User: The target is a Mycobacterium antibiotic biosynthesis monooxygenase: MPVTVILELKLKPESVPAAREVMGRALQVTRAFDGNLRTDVLVDEDDEAHWIIYELWDTVEHDEAYRAFRAGEGKLTELPPLLAAPPVKTRYITSDI

The starting design is an antibody Fv: VH: QVQLVQSGGGLVKPGGSLRLSCAASGFTISRSWMSWIRQAPGKGLEWVSDINKYNGDIEYADFVKGRLTISRDNVKNSMYLHMNSLRVEDTAVYYCARLSLPSSVWGQGTLVTVSA VL: EIVMTQSPGTLSLSPGETATLSCRASQMDPYGYLAWYQQRRGQAPRLLIYGASIRATDTPDRFRGSGSGTDFILTISRLEPEDFAVYYCQYGKPGFRTFGQGTKLEIK

Modelled complex:
Amino acid sequence: MPVTVILELKLKPESVPAAREVMGRALQVTRAFDGNLRTDVLVDEDDEAHWIIYELWDTVEHDEAYRAFRAGEGKLTELPPLLAAPPVKTRYITSDI
Amino acid sequence: QVQLVQSGGGLVKPGGSLRLSCAASGFTISRSWMSWIRQAPGKGLEWVSDINKYNGDIEYADFVKGRLTISRDNVKNSMYLHMNSLRVEDTAVYYCARLSLPSSVWGQGTLVTVSA
Amino acid sequence: EIVMTQSPGTLSLSPGETATLSCRASQMDPYGYLAWYQQRRGQAPRLLIYGASIRATDTPDRFRGSGSGTDFILTISRLEPEDFAVYYCQYGKPGFRTFGQGTKLEIK
């Protein structure tokens, strides 16, 4: 059953250009990962330093395998210094409403 | 148990046409980055085309020039390479592949020989 | 257009030795990534390394990728008989891919 992951990033304003480069490279790997059905970067139209990373995964197991990758060999060591606050990750199931 | 099985191919004269088939099992082709890659005898790999897993859009290498086109049959879980106006330089082994991470899946390859 | 150039064209070594294979991109794509493929004689290619340095599933730890920007290296330590094959670098992203011409690693 597909799952949606919302990753909220609050960047330091001066770090937005660096974050675009770091995340641009990182998300190409994300998009190529088995089970990734969609990955979009949504930028708050009133705050260019506030991003939502929208991800759709085929199964919970696909999401968890990808997260394990990012906790290990795929760790994004360049991202934490660019953040004004810790990232917030929330996972959702798709409703039939 | 994840695999791609190819069929089609053979000998054809210049100007001729062929259809190559690639049947997937153990995964859903419509949810995958699917590619065609070719290799002329004794030569390197050459990317031919990709199907976008998000929207089904297809990108082709410049050398294709509309002569090679891809289709996908999601009911049969299969991908096809439609080859038209074939030239001698199109002689190659053609691979279909799922180029995903953290691993790739490749078909066994299908030889196409274009010869007068 | 990005052209991938591999060197050397052929590398002759013995089992147990270390192979160093180079790959250069003619320009950077800030959102592209580098992969390495192995092709043994008579077989389809297989993914070895992606993201320049991350081993694909079942890639032995003697395979190490490195590099950034336009210059990339594949190092194969303690060569095994099955490692004598052709190696391709591939740069790009979904919807656009370019392979290098290959490096043949042959037994001395």
């Amino acid at each position: 059953m597909p799952v949606t992951v919302i990753l909220e990033l609050k960047l330091k304003p001066e770090s937005v250009p660096a974050a675009r480069e770091v995340m641009g490279r990182a998300l190409q790997v994300t998009r190529a990962f088995d089970g990734n059905l969609r990955t979009d970067v949504l930028v708050d139209e009133d705050d260019e330093a506030h991003w939502i990373i929208y991800e759709l995964w085929d199964t919970v197991e696909h999401d968890e395998a990808y997260r394990a990758f990012r906790a290990g060999e795929g760790k994004l060591t360049e991202l934490p210094p660019l953040l004004a606050a810790p990232p917030v990750k929330t996972r959702y199931i798709t409703s039939d409403i | 148990q994840v695999q791609l099985v190819q069929s089609g191919g053979g000998l054809v004269k210049p100007g001729g046409s062929l259809r190559l088939s690639c049947a997937a099992s153990g995964f859903t082709i419509s949810r995958s980055w699917m590619s065609w890659i070719r290799q002329a005898p004794g030569k390197g790999l050459e990317w031919v085309s990709d199907i976008n897993k998000y929207n089904g859009d297809i990108e082709y290498a410049d050398f294709v020039k509309g002569r090679l086109t891809i289709s996908r049959d999601n009911v049969k879980n299969s991908m096809y390479l439609h080859m038209n106006s074939l030239r001698v330089e199109d002689t190659a082994v053609y691979y279909c592949a799922r180029l995903s991470l953290p691993s790739s899946v490749w078909g066994q390859g299908t030889l196409v020989t274009v010869s007068a | 257009e990005i052209v991938m150039t591999q060197s050397p064209g052929t590398l002759s070594l013995s089992p147990g030795e270390t192979a160093t294979l180079s790959c250069r991109a003619s320009q950077m794509d800030p959102y592209g990534y580098l992969a390495w493929y192995q092709q043994r004689r008579g077989q389809a290619p297989r993914l070895l390394i992606y993201g320049a340095s991350i081993r694909a599933t079942d890639t032995p730890d003697r395979f190490r990728g490195s590099g950034s920007g336009t210059d990339f290296i594949l190092t194969i330590s303690r060569l095994e008989p099955e490692d004598f094959a052709v190696y391709y670098c591939q740069y790009g992203k979904p919807g656009f891919r370019t392979f290098g011409q290959g490096t043949k690693l042959e037994i001395k």

How does it sit, with the heavy chain (HC), light chain (LC) and target each numbered sequentially?

Expert: All structures and binding outcomes here are computed predictions, not measurements. At the centre, HC Leu101 in CDR-H3 rests against target Val29, Ala32 and Phe33, and its backbone hydrogen-bonds to those of Ala32 and Asp34. HC Pro102 also meets target Phe33. Salt bridges join HC Arg98 to target Asp34 and HC Arg31 to target Asp58.

HC Trp33 and HC Lys53 hydrogen-bond to the target backbone, while HC Tyr54 lies against target Leu37. LC Tyr31, LC Tyr33 and LC Lys93 gather around target Gln28. LC Tyr50 and LC Ile54 touch target Phe69, and LC Arg55 pairs with target Glu73.

User: Does HC Ser100→Ala/HC Leu101→Phe/LC Tyr31→Lys improve binding?

Expert: No, a regression is predicted. HC Phe101 keeps the leucine's contacts, but LC Lys31 gives up the tyrosine's packing on target Gly24 and Gln28. HC Trp33 also loses its hydrogen bond to target Arg31. Either loss might contribute, and the start remains the working design.

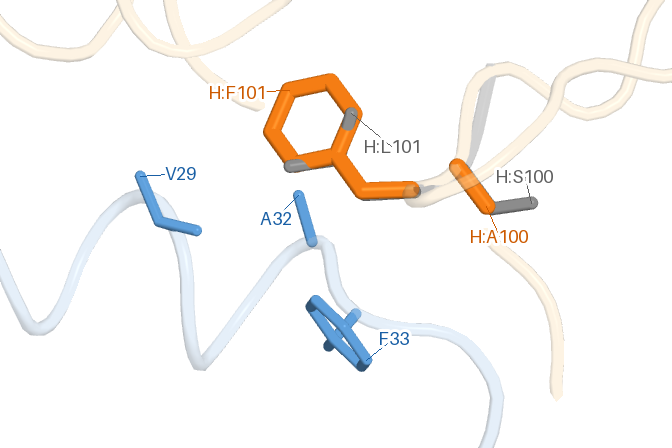
HC Leu101→Phe/HC Ser100→Ala beside target Val29, Ala32 and Phe33, with old side chains gray, new ones orange and target residues blue. In every panel, a dashed line is a polar contact in that particular model; the text goes by what most predictions agree on, which may be fewer bonds.

User: What is the net effect of HC Ser100→Gln/HC Leu101→Arg/LC Tyr33→Asp?

Expert: A large loss in predicted binding. The mutant cannot be placed reliably, so its contacts are unknown. Plausibly, charged arginine suits the nonpolar patch of target Val29, Ala32 and Phe33 poorly, though the ring against target Gln28 goes too.

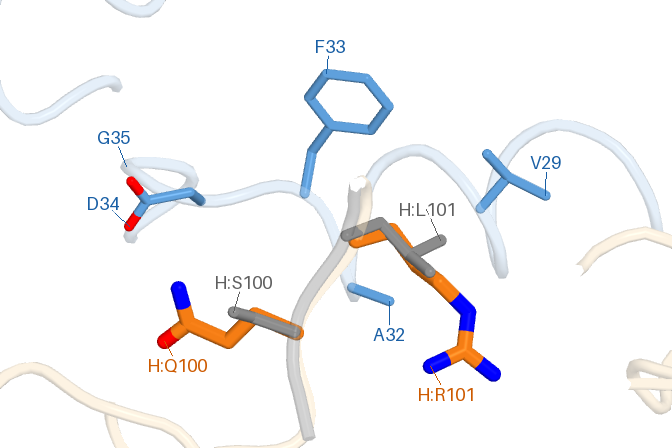
HC Leu101→Arg/HC Ser100→Gln overlaid on the earlier pose, near target Val29, Ala32, Phe33 and Asp34.

User: Judge HC Tyr54→Ser/HC Leu101→Met/LC Tyr33→Thr: does binding drop?

Expert: Yes, it is predicted to drop sharply, with no dependable pose. Methionine stays nonpolar, but small polar residues replace two rings, which may strip packing from target Leu37 and Gln28 at once.

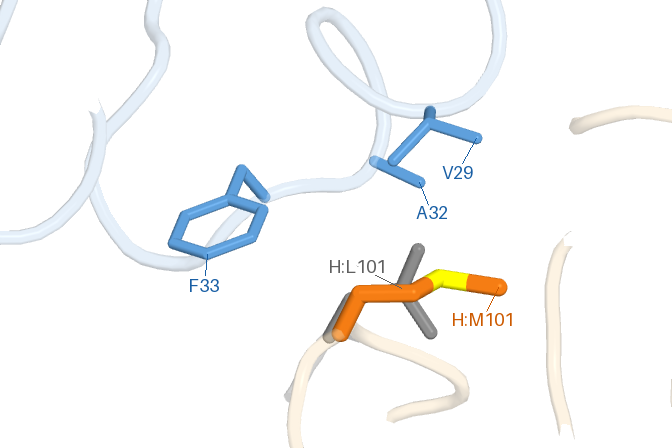
HC Leu101→Met beside target Val29, Ala32 and Phe33.

User: Is HC Lys53→Asp/LC Tyr31→His/LC Tyr50→Gly an improvement?

Expert: No, a severe predicted regression, and the placement is uncertain. HC Lys53 donates hydrogen bonds to the backbone of target Arg31, Phe33 and Asn36, which a carboxylate cannot do. Glycine also leaves no side chain to meet target Phe69, so the blame may be shared.

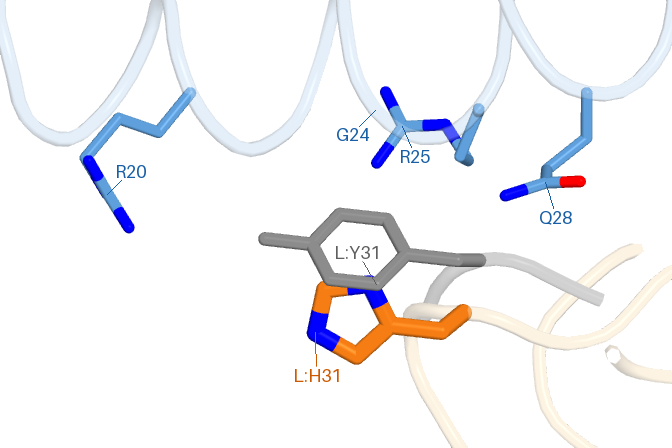
LC Tyr31→His overlaid on the earlier pose, near target Arg20, Gly24, Arg25 and Gln28.

User: What does HC Tyr54→Trp/LC Tyr33→Leu/LC Tyr50→Ser do to binding overall?

Expert: It brings a large computed loss, and no trustworthy arrangement emerges. The LC gives up rings that meet target Gln28 and Phe69, while the HC must fit a larger one near target Leu37. Any of these could matter.

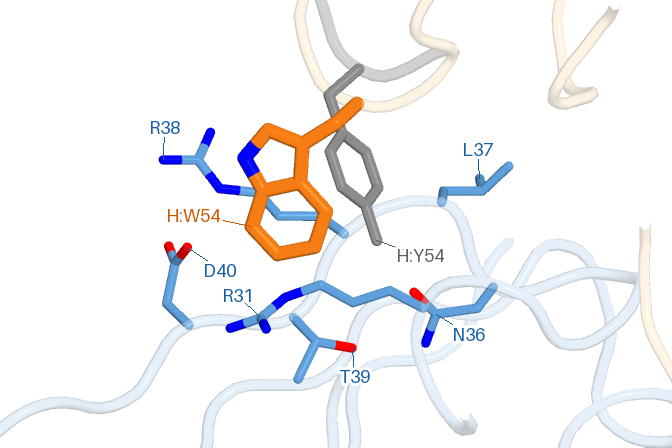
HC Tyr54→Trp beside target Arg31, Asn36, Leu37 and Arg38.

User: Does binding drop with HC Tyr54→Ser/HC Ser100→Asp/LC Ile54→Asn?

Expert: No, it holds about steady in the prediction. HC Ser54 trades the tyrosine's contacts with target Arg31, Asn36, Leu37 and Arg38 for a hydrogen bond to the Leu37 backbone. HC Asp100 touches target Asp34 despite their like charges, LC Asn54 still meets target Phe69, and LC Tyr50 gains target Val29. Gains and losses may cancel, and the working design stays.

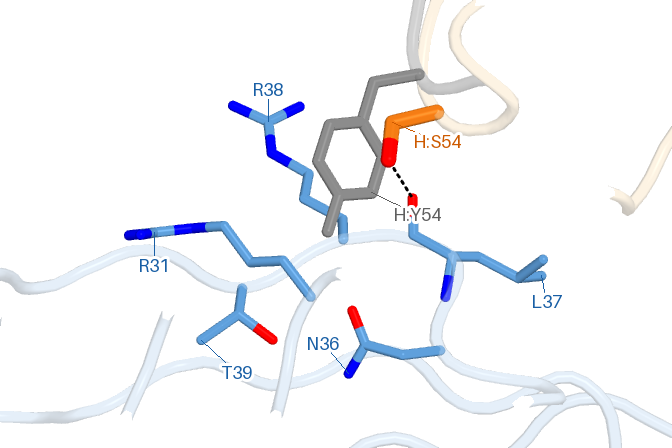
HC Tyr54→Ser beside target Arg31, Asn36, Leu37 and Arg38.

User: Does HC Tyr54→Lys/HC Ser100→Ala/LC Tyr33→Asn improve binding?

Expert: No, it is modelled as a regression. HC Lys54 only grazes target Leu37, LC Asn33 lets go of target Gln28, and hydrogen bonds from HC Trp33 to target Arg31 and HC Lys53 to target Phe33 disappear. New packing, including HC Ala100 on target Asp34, apparently cannot compensate.

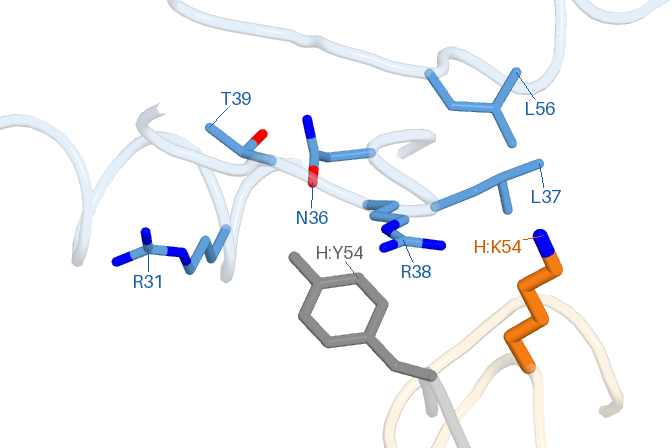
HC Tyr54→Lys beside target Arg31, Asn36, Leu37 and Leu56.

User: What is the net effect of HC Lys53→Arg/HC Tyr54→Val/LC Tyr33→Arg?

Expert: A heavy loss in expected binding, without a reliable pose to explain it. HC Arg53 keeps the charge but may not fit the lysine's backbone site, and the rings against target Leu37 and Gln28 are both removed.

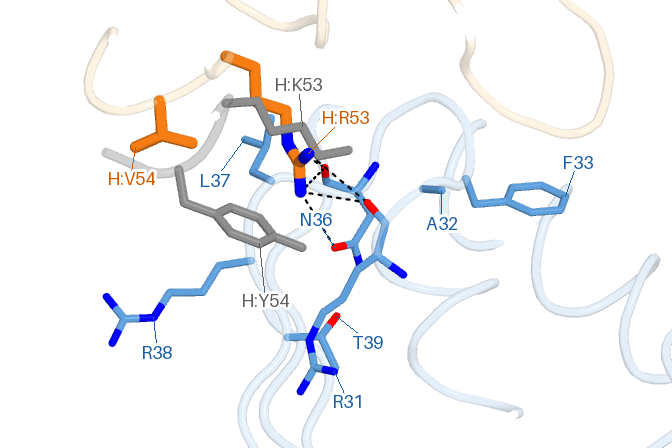
HC Lys53→Arg/HC Tyr54→Val beside target Arg31, Phe33, Asn36 and Leu37.

User: Judge HC Arg31→Lys/HC Pro102→Ile/LC Pro94→Phe: does binding drop?

Expert: Yes, predicted binding falls steeply, and the mutant's position is unresolved. Replacing two prolines may reshape the loops facing target Phe33 and Gln28, and lysine may not reproduce the arginine's salt bridge to target Asp58.

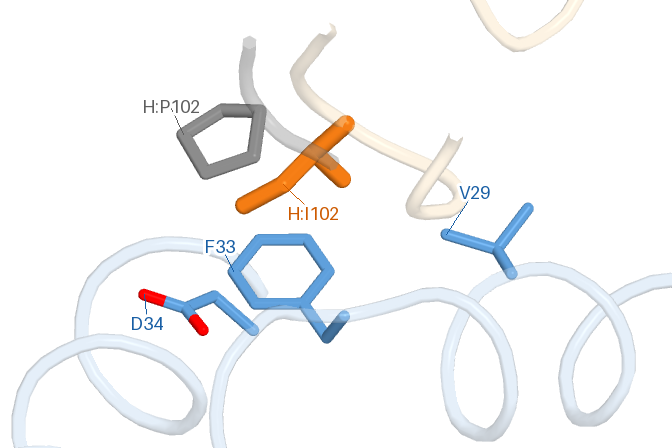
HC Pro102→Ile overlaid on the earlier pose, near target Val29, Phe33 and Asp34.

User: Is HC Lys53→Trp/HC Ser100→Ala/LC Ile54→Tyr an improvement?

Expert: Yes, a predicted improvement, and it becomes the working design. LC Tyr54 reaches beyond target Phe69 to Glu73 and Gly74, HC Ala100 settles against target Asp34, and LC Tyr50 adds target Val29 and Phe33. HC Trp53 exchanges the lysine's hydrogen bonds for contact with target Leu37, while HC Tyr54 loses target Arg31 and Asn36. The broader packing seems to outweigh these losses, though no single mutation can be credited.

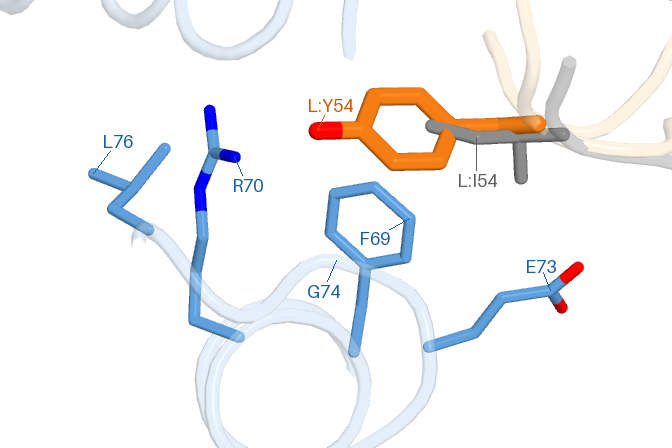
LC Ile54→Tyr beside target Phe69, Arg70, Glu73 and Gly74.

User: What is the net effect of adding HC Leu101→Phe/LC Pro30→Asn/LC Tyr31→Lys?

Expert: A net gain in computed binding, so all three carry forward. HC Phe101 covers the same nonpolar patch, and LC Asn30 brushes the target helix from Arg20 to Gln28. LC Lys31 swaps the tyrosine's contacts with target Arg20, Gly24 and Gln28 for a backbone hydrogen bond to Gln28.

These contacts do not clearly explain the gain. The same phenylalanine and lysine appear in the first mutant, which fares worse, so the proline's removal or the changed background may matter.

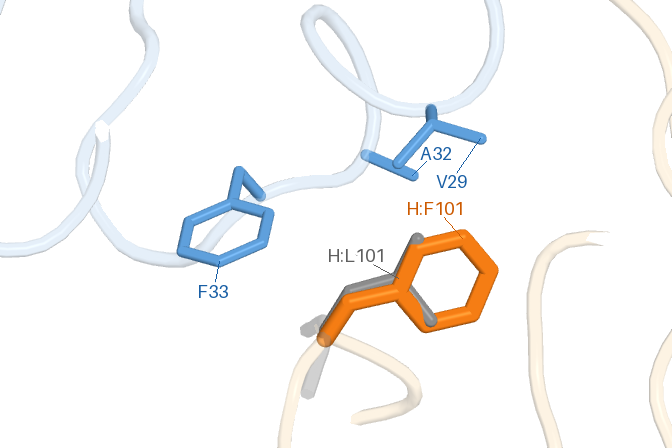
HC Leu101→Phe beside target Val29, Ala32 and Phe33.

User: Does binding drop with HC Arg31→Asp/LC Lys31→Tyr/LC Tyr54→His?

Expert: Yes, it is predicted to drop greatly, leaving no credible pose. HC Asp31 would turn the salt bridge with target Asp58 into repulsion, and the smaller histidine may cover less of target Phe69, Glu73 and Gly74. The working design is unchanged.

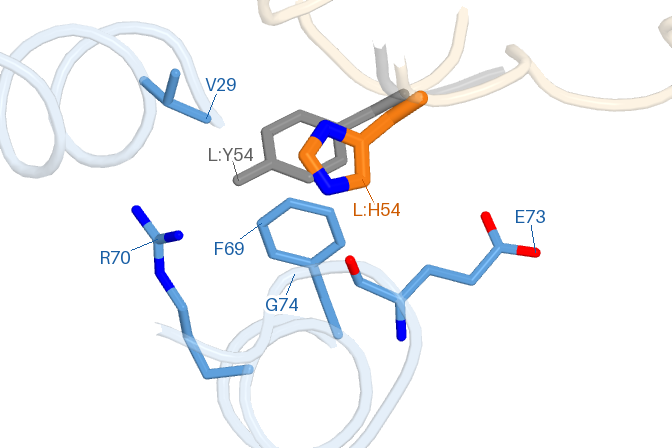
LC Tyr54→His overlaid on the earlier pose, near target Phe69, Glu73 and Gly74.

User: Does HC Tyr54→Phe/HC Phe101→Leu/LC Asn30→Val improve binding?

Expert: No, modelled binding is neither better nor worse, so none is kept. HC Phe54 touches target Leu56 as well as Leu37, and HC Leu101 makes the same contacts as phenylalanine. LC Val30 only skims target Gln28, although neighbouring LC backbone groups gain hydrogen bonds to it. The central patch appears to accept either nonpolar side chain.

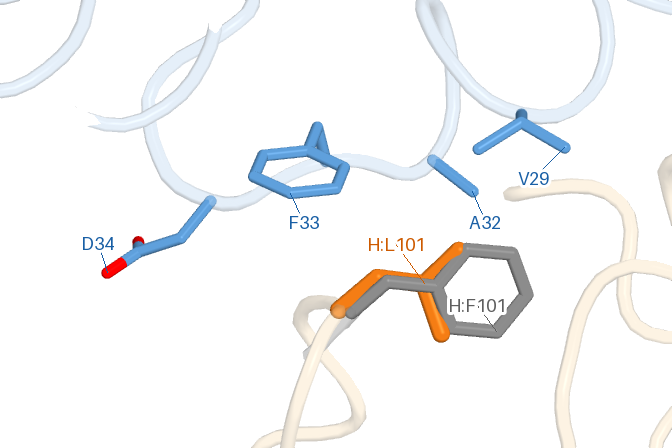
HC Phe101→Leu beside target Val29, Ala32, Phe33 and Asp34.

User: What does HC Trp53→Lys/HC Tyr54→Leu/HC Ser104→Ile do overall?

Expert: It gives a net gain in predicted binding and becomes the working design. HC Trp53 has no stable contact by this stage, whereas the restored lysine hydrogen-bonds to target Arg31 and Asn36 and touches Leu37. HC Leu54 keeps target Leu37, and HC Trp33 gains packing against target Arg31 and Ala32. The lysine is a plausible contributor, but the mutations arrive together. HC Ile104, like the serine, makes no lasting target contact, so any effect is probably indirect.

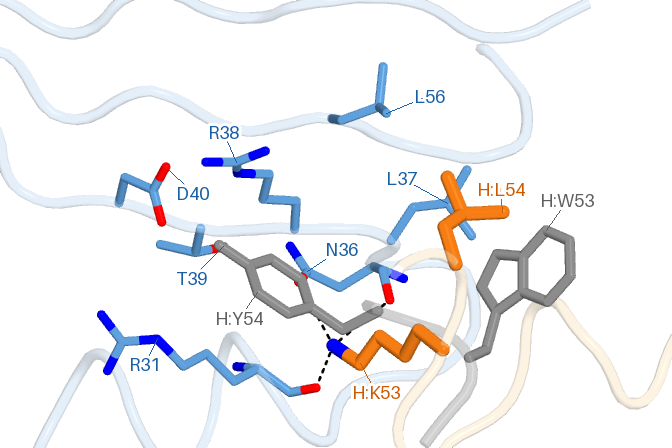
HC Trp53→Lys/HC Tyr54→Leu beside target Arg31, Asn36, Leu37 and Leu56.

User: Judge HC Leu54→Met/LC Gly51→Asp/LC Tyr54→Asp: does binding drop?

Expert: No, it is expected to hold roughly steady, and the working design stays. HC Met54 keeps target Leu37, LC Asp51 presses against target Val29, and LC Pro94 gains target Ala32. LC Asp54 retains target Phe69 but brings a like charge near Glu73, and LC Asn30 loses target Glu21 and Arg25. These changes may offset one another.

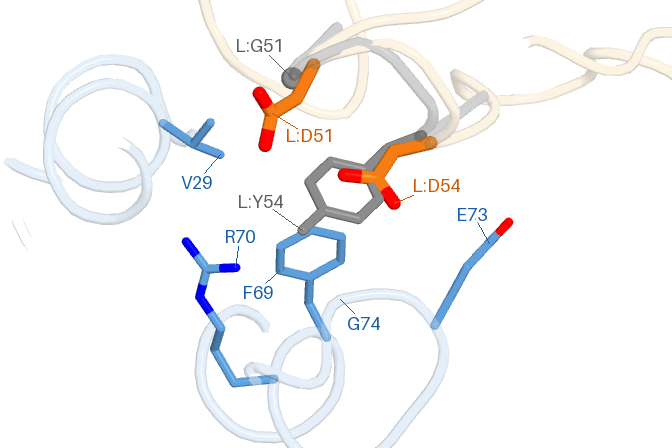
LC Tyr54→Asp/LC Gly51→Asp beside target Val29, Phe69, Glu73 and Gly74.

User: Which design is best overall, and what does this target want?

Expert: The best, predicted to bind far better than the start and with a confidently modelled interface, is: VH: QVQLVQSGGGLVKPGGSLRLSCAASGFTISRSWMSWIRQAPGKGLEWVSDINKLNGDIEYADFVKGRLTISRDNVKNSMYLHMNSLRVEDTAVYYCARLAFPSIVWGQGTLVTVSA VL: EIVMTQSPGTLSLSPGETATLSCRASQMDNKGYLAWYQQRRGQAPRLLIYGASYRATDTPDRFRGSGSGTDFILTISRLEPEDFAVYYCQYGKPGFRTFGQGTKLEIK

It carries HC Tyr54→Leu/HC Ser100→Ala/HC Leu101→Phe/HC Ser104→Ile and LC Pro30→Asn/LC Tyr31→Lys/LC Ile54→Tyr.

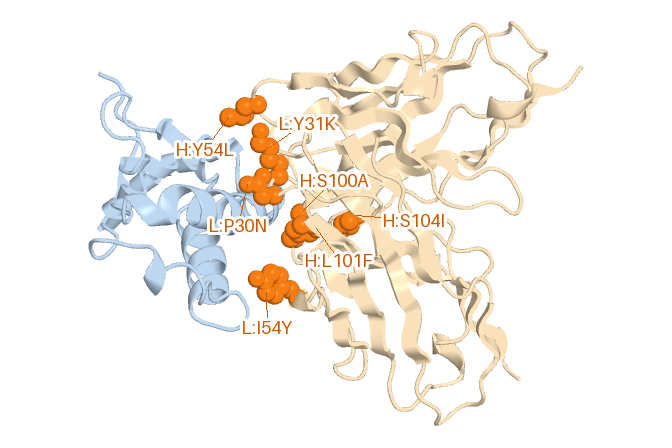
The whole final complex, with the target pale blue, the binder pale orange and side chains that differ from the start as orange spheres.

The predictions favor a nonpolar centre: phenylalanine or leucine at HC 101 on target Val29, Ala32 and Phe33, flanked by HC Ala100 and HC Pro102. Around it, they favor HC Arg31 and HC Arg98 opposite target Asp58 and Asp34, HC Lys53 bonding to the target backbone, and a nonpolar side chain at HC 54 on target Leu37, although that position tolerates variety. Tyrosines suit LC 33 against target Gln28, and LC 50 and LC 54 around target Phe69, with LC 54 the most forgiving.

They disfavor arginine at HC 101, aspartate at HC 31 or HC 53, and replacing LC Tyr33, LC Tyr50 or HC Pro102. Every such mutant fares worse, but each carries other mutations too, so these warnings remain inferences.